User: I have two sequences to work from.
Target, a pentapeptide repeat-containing protein from Gloeobacterales: MQQPLAFDVRAFAARFLAQPAPDRLRTLQQLGLSRYSLFLTQMALTPANIVVAARFLGNPDRVKFPDLRGVELAGLDLSGVNWIRGDLSSADLHHCKLIRADLLFVRFDRANLSGADLGGATLNETRWSGTLVDGCHFGTGHGLTAAQRYDLQARGGQFAKGDFANAQP
Starting binder, a minibinder of 74 residues: MLSEKLKEIIRELKKLGYNMPALDKVETPEDLIEILDIFVDSYSMPEFKNDPKKKKAVELFKKYLEEAEKEAAQ

The two are predicted to dock like this:
Amino acid sequence: MQQPLAFDVRAFAARFLAQPAPDRLRTLQQLGLSRYSLFLTQMALTPANIVVAARFLGNPDRVKFPDLRGVELAGLDLSGVNWIRGDLSSADLHHCKLIRADLLFVRFDRANLSGADLGGATLNETRWSGTLVDGCHFGTGHGLTAAQRYDLQARGGQFAKGDFANAQP
Amino acid sequence: MLSEKLKEIIRELKKLGYNMPALDKVETPEDLIEILDIFVDSYSMPEFKNDPKKKKAVELFKKYLEEAEKEAAQ
């Protein structure tokens, strides 16, 4: 493992985000963070994303759940991503593909999911306070309560034709 | 490799509504421990303090976790 003379996690994160995806993947493998490679290798180099990447790179052995507060991932195909217990508060996810994503316990408070595709995602125990969902495609909304489904639909979320028998027990 | 006991735990989690890709990717007791730790930690947060269904679920998940930990130690 390479360490800078004075460890500066933000500078490390900026260099990481400046690298092509294969180089990032090698770094993640060395740090034991391969489980998060789907989004960490696609993140754009922005000031917000430097802060986010630093949360993973600064103490990789202590990463328990993904802290993605404020992350900018708009337009990316993140289908199948495992974000279980993740904090996506204030994230920019507009037009993301999150098809069949594992979103159990995710916080989307104040996030922008406008135009995103969540078809087939697992949405049990998700939080949606202040979330922008206009044009967001929820598929059948697996895991949402009936109250959550009604609320998200009223905010412009789109659901495939189905019944509330699939609502969370 | 998963024992039949741990495979049954995965089936029970799916019956409870946790039909998710992470469970389909479980190959070792350690994989299941990671998921069960998330469930126990998440439902132990203060926002579920007064939810008797979730409190019952936590006790069940702790029993599943003990079993997975026993098998990981073998």
Where does the binder sit, and what holds it there?

Expert: It sits on target loops that offer two kinds of surface. The greasy part includes the target's F65, I84, L104 and F105, and around it are charged and polar residues: R85, R100, D102, T122, N124, E125 and H142. On the binder, the loop from Y18 to M20 leads into helix 2, which starts around P21 and A22. Y18 and M20 pack on L104, while A22 makes a backbone hydrogen bond to D102. Helix 3 brings I38 to F65 and I84, F39 to L104, D41 to R85, and Y43 to F105 and E125. Further along, F48 packs on F105 and K54 pairs with E125. All of this, structures and outcomes alike, is computed; no assay stands behind it.

User: Then I'll call the best design so far the reference, beginning with this one. The first swap is Y43Q, on helix 3. Y43 packs on the target's F105 and E125 and hydrogen-bonds to E125. Is Y43Q worth synthesizing if my goal is tighter binding?

Expert: No, it is predicted to bind worse, so the reference stays. Q43 has no reliably modelled position, so its new contacts can't be read. A likely reason is polarity: glutamine puts an amide where the tyrosine ring lay against greasy F105.

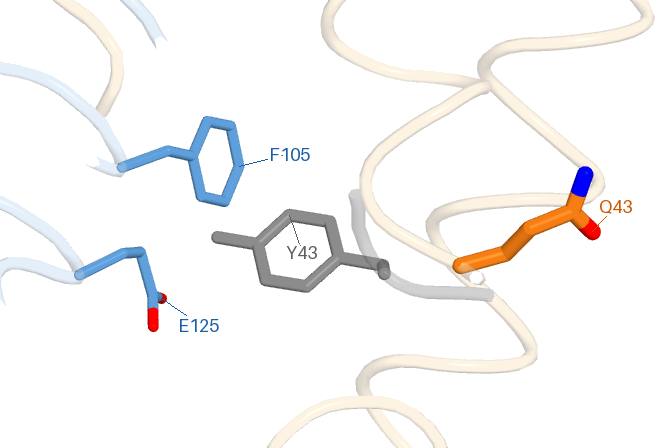
Close-up of Y43Q, with the old side chain in gray, the new one in orange and the target's F105 and E125 in blue. Throughout, dashed lines are the polar contacts of just the one model drawn; the text follows the consensus of the predictions, so the two can differ.

User: Next is P21V, at the start of helix 2, where P21 packs on the target's D102. If that were the only difference from the reference, would predicted binding remain the same?

Expert: No, it is predicted to increase, and by a large margin. P21V is carried forward. V21 now makes a backbone hydrogen bond to D102, though M45 loses its packing on R85. Proline's backbone nitrogen carries no hydrogen, which limits its hydrogen bonding, so regaining an ordinary backbone here may be what helps.

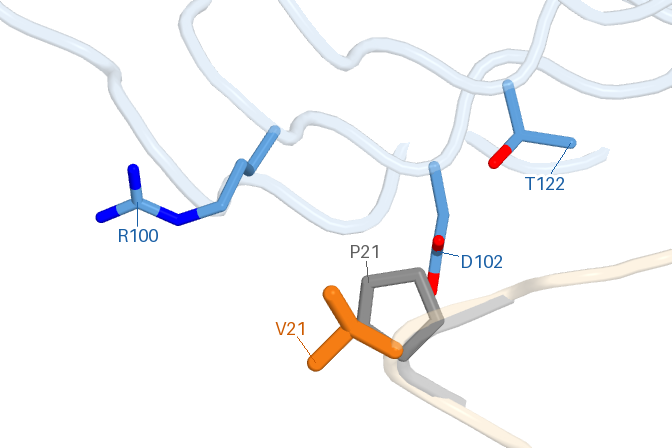
Close-up of P21V beside the target's R100, D102 and T122.

User: Now a double swap on the new reference: A22V on helix 2 and F39L on helix 3. A22 makes a backbone hydrogen bond to D102, and F39 packs on L104 and F105. Does the pair weaken the interaction between binder and target?

Expert: No, the interaction is predicted to tighten, so both swaps join the reference. V22 keeps the backbone bond to D102. L39 packs on F105 but no longer on L104, and I38 drops its contact with I84. On paper that is a net loss of contacts, so they don't explain the gain, and this round can't say which swap earned it.

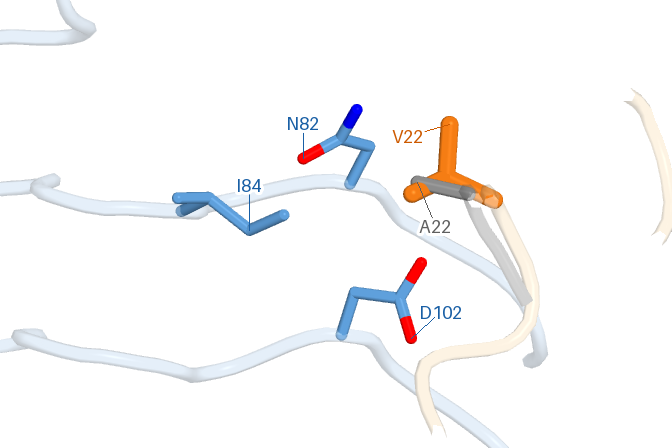
Close-up of A22V beside the target's N82, I84 and D102.

User: Another pair: D24S on helix 2 and D41P on helix 3. D24 only grazes the target's R100, while D41 forms a salt bridge with R85. Would this variant be preferred over the reference for engaging the target?

Expert: No, the reference is predicted to bind far better. Neither S24 nor P41 holds a steady contact with the target. L39 also leaves F105, while I38 regains I84. Both swaps remove a negative charge near a target arginine, which may be the cause, but the two can't be separated here.

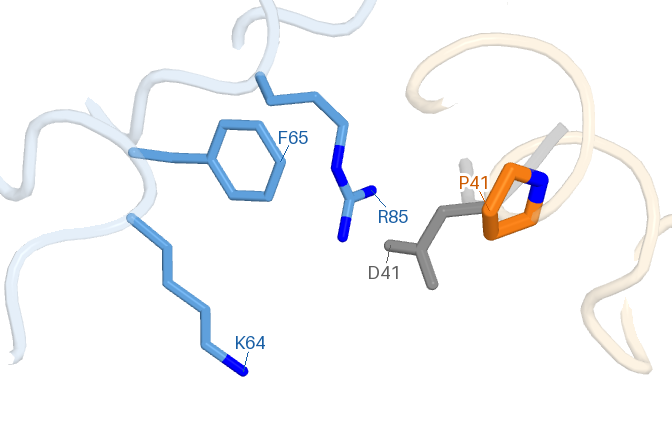
Close-up of D41P beside the target's K64, F65 and R85.

User: On to helix 4 and K53E. K53 has no steady contact with the target. Is this one worth synthesizing for tighter binding?

Expert: Probably not; predicted binding looks unchanged, and the reference stays. E53 doesn't touch the target either. Reversing a charge seems to matter little when nothing on the target is close enough to feel it.

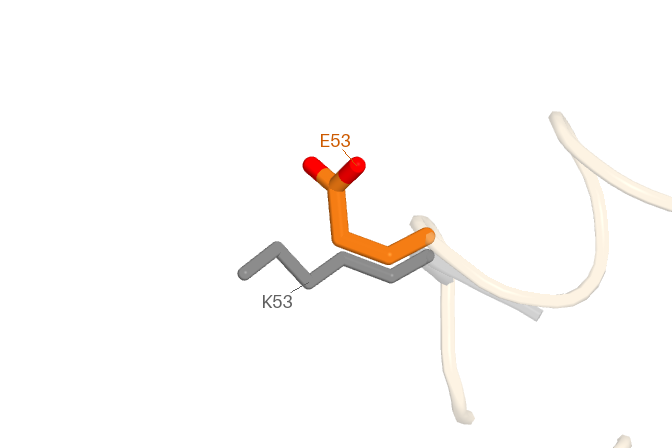
Close-up of K53E, with no target residue near enough to be drawn.

User: Back to position 43, this time with Y43V. The tyrosine still packs on F105 and E125 and hydrogen-bonds to E125. If this were the only difference, would predicted binding remain the same?

Expert: Yes, it is predicted to stay about the same, so Y43 is kept. V43 just grazes F105, and the interface shifts around it. Y18 gains F105, M20 gains I84, and D37 forms a salt bridge with K64. In exchange, G17 loses a backbone bond to H142, L39 loses F105, and D41 loses R85. Taken with the glutamine result, this suggests that a greasy side chain is tolerated beside F105 better than a polar one.

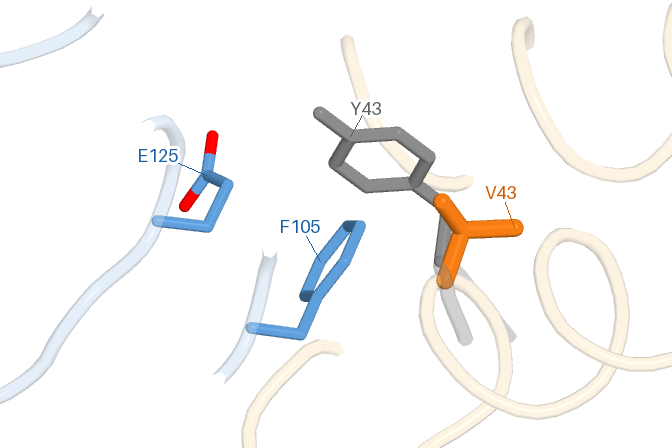
Close-up of Y43V beside the target's F105 and E125.

User: Next, V21I on helix 2 together with F48S in the loop after helix 3. V21 packs on R100 and has its backbone bond to D102; F48 packs on F105 and E125. Does this pair weaken the interaction?

Expert: Yes, it is predicted to weaken it severely, and neither swap is kept. I21 preserves both of V21's contacts, while S48 has no steady contact at all. The visible damage is therefore at 48, where a small polar serine can't replace an aromatic ring against F105. Still, the pair was modelled together, so isoleucine isn't cleared.

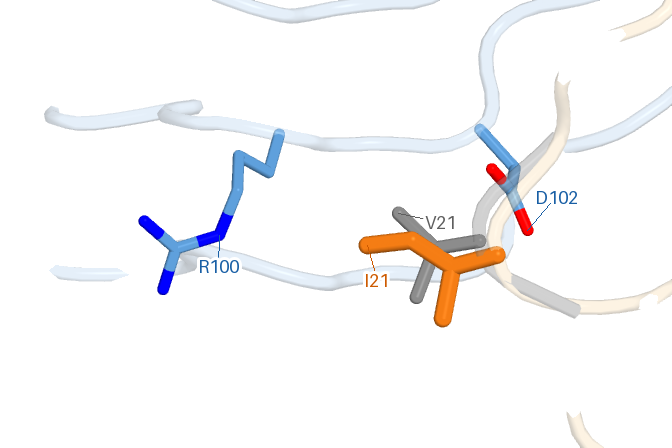
Close-up of V21I beside the target's R100 and D102.

User: Then take position 48 alone, with F48N. The phenylalanine packs on F105 and E125. Would F48N be preferred over the reference?

Expert: No, the reference is predicted to bind better. N48 makes no steady contact. G17 also loses a backbone bond to N124 and L39 loses F105, while M20 picks up I84. Asparagine is polar and has no ring, so it is probably a poor partner for F105.

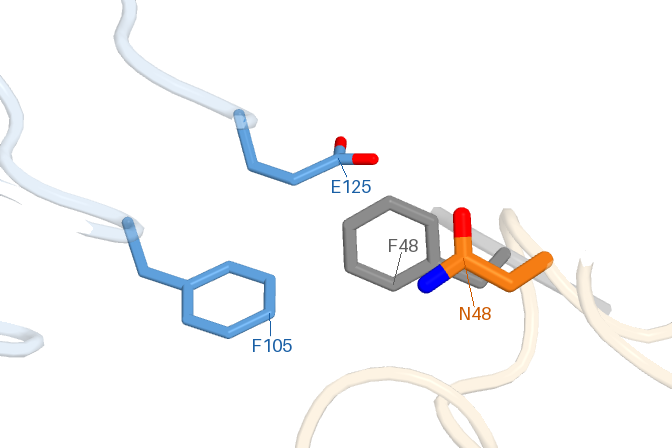
Close-up of F48N beside the target's F105 and E125.

User: What about K54E on helix 4? K54 forms a salt bridge with the target's E125. Is it worth synthesizing?

Expert: No, it is predicted to bind worse, and K54 stays. E54 puts a negative charge close to E125, which is also negative. Attraction has probably become repulsion. K53E reversed the same charge one residue away, but out of the target's reach.

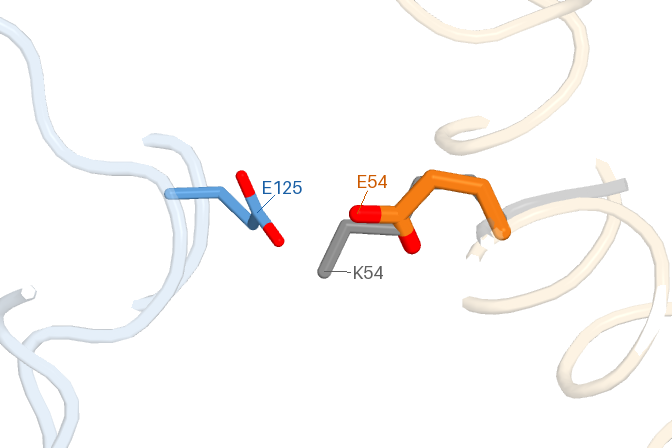
Close-up of K54E beside the target's E125.

User: Now L39F on helix 3, which restores the starting residue while V22 stays. L39 packs on F105. Would predicted binding remain the same?

Expert: No, it is predicted to decrease, so leucine stays. F39 packs on L104 instead of F105. One greasy contact replaces another, which doesn't explain the drop. The comparison is useful, though: with V22 in place, leucine is favored over phenylalanine at 39, so F39L probably contributed to the earlier gain. What A22V added remains open.

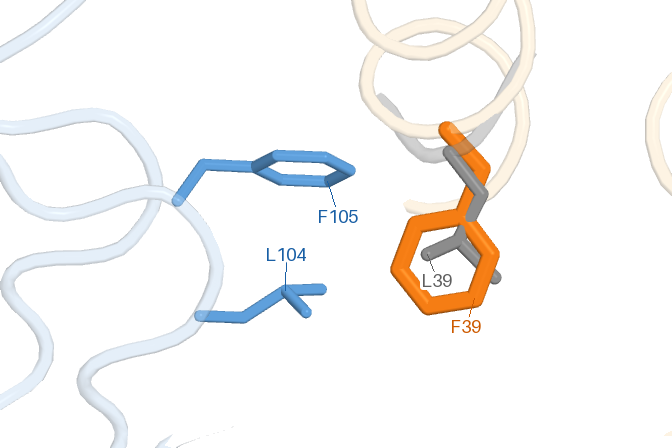
Close-up of L39F beside the target's L104 and F105.

User: Same position, L39N, so the leucine on F105 becomes asparagine. Does that weaken the interaction?

Expert: Yes, predicted binding becomes far weaker, and the reference is unchanged. N39 can't be placed with confidence, so there are no contacts to compare. Its polar amide is probably unwelcome so near I84, L104 and F105.

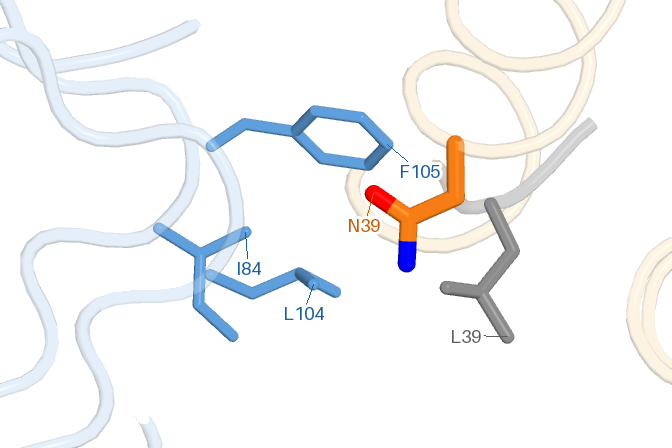
Close-up of L39N beside the target's I84, L104 and F105.

User: Next is M45N, in the loop after helix 3. M45 has only a marginal contact with R85. Would the variant be preferred?

Expert: No; neither is predicted to bind better, so M45 stays. N45 has no steady contact, and L39 loses F105. The old side chain contributed little here, so there was probably little to lose.

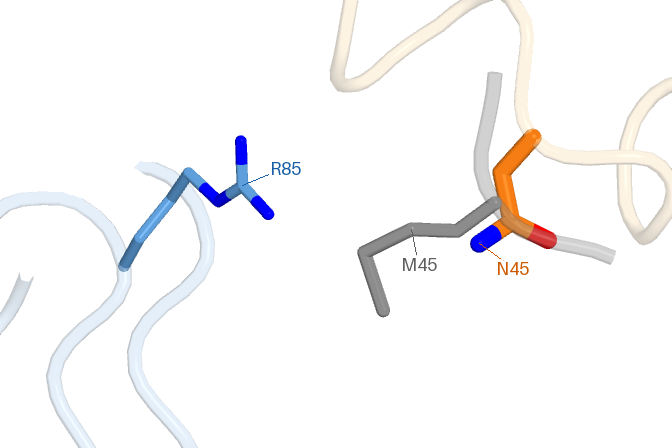
Close-up of M45N beside the target's R85.

User: Let me test position 21 with V21P, which brings back the original proline. V21 packs on R100 and makes its backbone bond to D102. Worth synthesizing?

Expert: No, it is predicted to bind far worse, and V21 stays. P21 has no reliable modelled position. The result mirrors the large gain from P21V, now with V22 and L39 present, and it fits the same inference about proline's backbone.

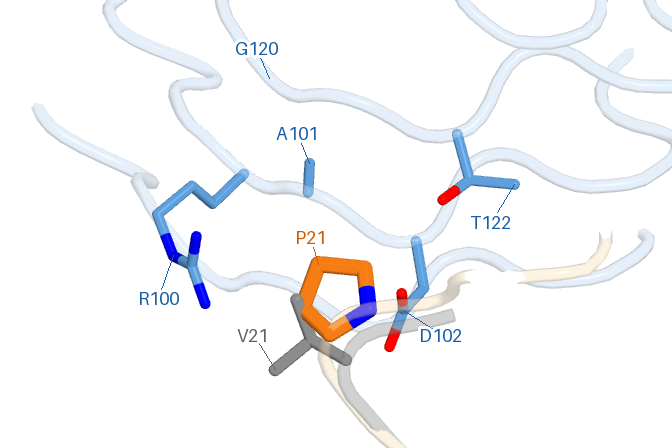
Close-up of V21P beside the target's R100, A101, D102, G120 and T122.

User: Then I38A on helix 3, where I38 packs on the target's F65. Would predicted binding remain the same?

Expert: No, it is predicted to decrease sharply, so I38 is kept. A38 still touches F65, and there are even gains: M20 on I84, V22 on D102, and a salt bridge from D24 to R100. Against that, G17 loses its backbone bond to N124, L39 loses F105, and F48 loses E125. Alanine is much smaller than isoleucine, so it probably covers F65 less well.

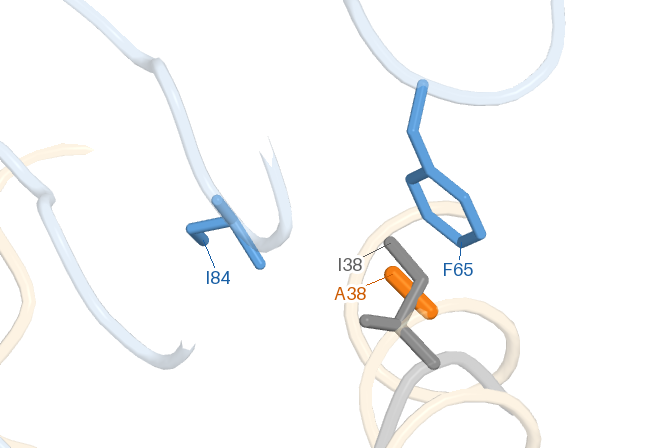
Close-up of I38A beside the target's F65 and I84.

User: In the loop before helix 2, consider Y18R. Y18 packs on L104. Does the swap weaken the interaction?

Expert: Yes, the predicted loss is large, and Y18 remains. R18 packs on L104 and N124, so contact itself isn't missing. G17 loses its backbone bonds to N124 and H142, and L39 loses F105, while M45 gains F105. A charged side chain is probably a worse match for greasy L104 than an aromatic ring.

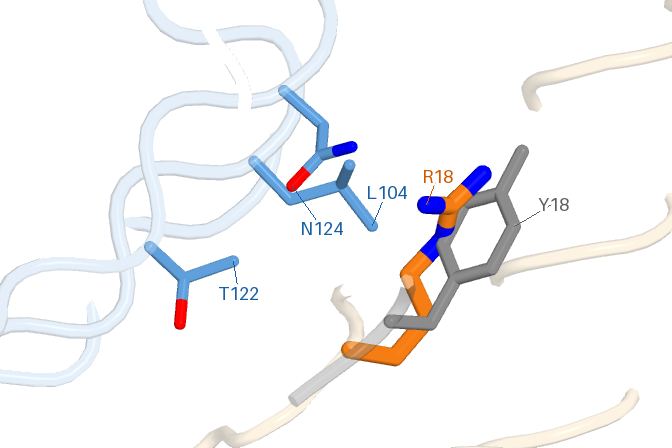
Close-up of Y18R beside the target's L104, T122 and N124.

User: One residue on is N19P. N19 packs on the target's H142. Would this variant be preferred over the reference?

Expert: Yes, it is predicted to bind better, so N19P is carried forward. P19 still packs on H142, and L39 loses F105. Nothing in these contacts accounts for the improvement. It does show that proline can suit position 19 even though it fares badly at 21.

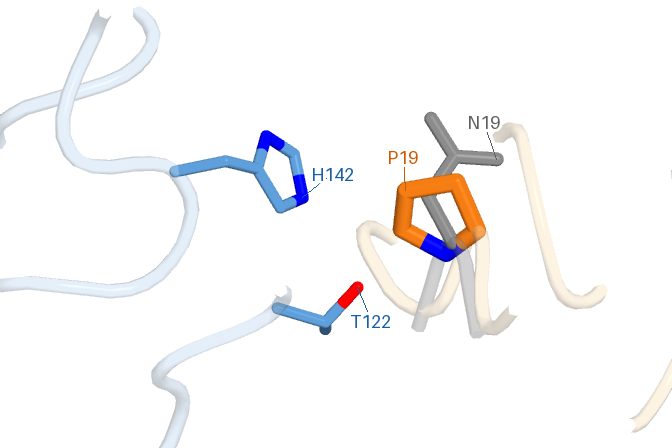
Close-up of N19P beside the target's T122 and H142.

User: With P19 in the reference, try M20H. M20 packs on D102, L104 and T122. Is it worth synthesizing?

Expert: No, it is predicted to bind far worse, and M20 stays. H20 makes only glancing contact with G120, T122 and H142. Its neighbors suffer too: Y18 leaves L104 and N124, and P19 leaves H142. Histidine is more polar than methionine, so it is probably a poorer partner for L104.

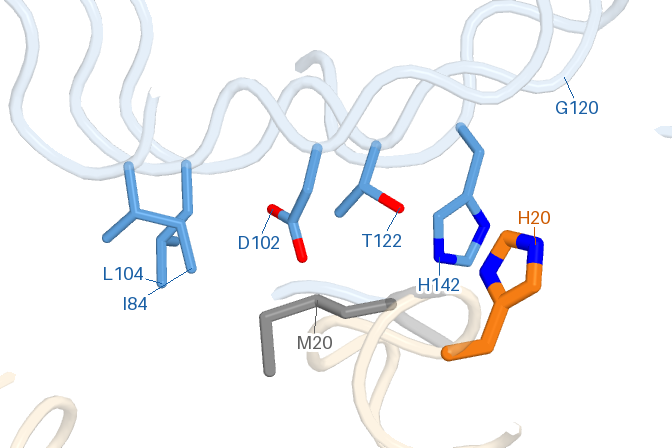
Close-up of M20H beside the target's I84, D102, L104, G120, T122 and H142.

User: And V22R on helix 2? V22 makes the backbone bond to D102. Would predicted binding remain the same?

Expert: No, it is predicted to fall a long way, so V22 stays. R22 only skims N82, I84 and D102, and the backbone bond is gone. F48 also loses E125, while M45 gains F105. Arginine is long and charged, and probably too bulky for a spot that held a compact valine, even with acidic D102 nearby.

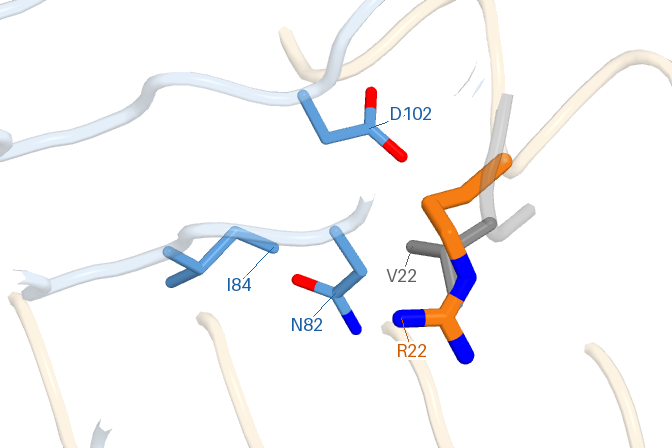
Close-up of V22R beside the target's N82, I84 and D102.

User: So which design comes out best overall?

Expert: The reference as it now stands, with N19P, P21V, A22V and F39L. It is predicted to bind far better than the starting design.
Best design: MLSEKLKEIIRELKKLGYPMVVLDKVETPEDLIEILDILVDSYSMPEFKNDPKKKKAVELFKKYLEEAEKEAAQ

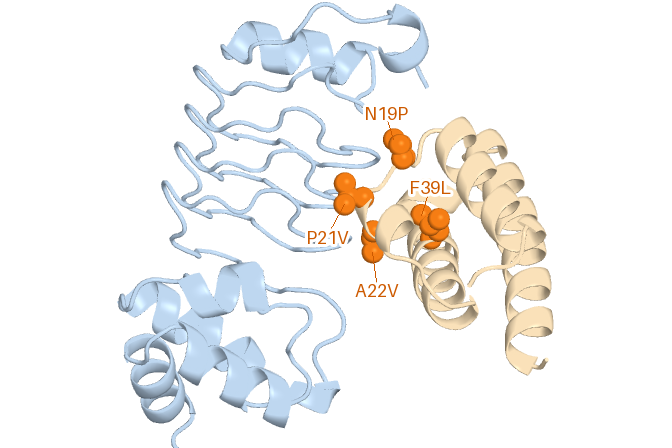
The whole final complex, with the target in pale blue, the binder in pale orange and the side chains that differ from the start as orange spheres.

User: What does this target want from a binder?

Expert: The predictions favor greasy side chains over its greasy surface: an aromatic at 18 and methionine at 20 for L104, isoleucine at 38 for F65, and phenylalanine at 48 for F105. Polar or charged replacements at 18, 20 and 48 all cost predicted binding, as did trimming 38 to alanine. Leucine is favored at 39, over both phenylalanine and asparagine. At 43, tyrosine and valine come out level, while glutamine is worse.

Where helix 2 begins, they favor valine at 21, with its backbone bonded to D102, and they disfavor proline there. Isoleucine at 21 was only modelled alongside a damaging change at 48, so it remains untested on its own. Valine is a sound choice at 22 and arginine a poor one, but valine's advantage over alanine was never isolated. Proline is favored at 19, for reasons the contacts don't show.

Around the rim, charge should complement the target: a positive residue at 54 facing E125, and probably a negative one at 41 facing R85, though D41 was only changed together with D24. Positions 45 and 53 barely engage the target, and the single swaps modelled there changed little.

Finally, don't judge a variant by one contact. L39's packing on F105 disappeared in variants predicted to be better, unchanged and worse alike.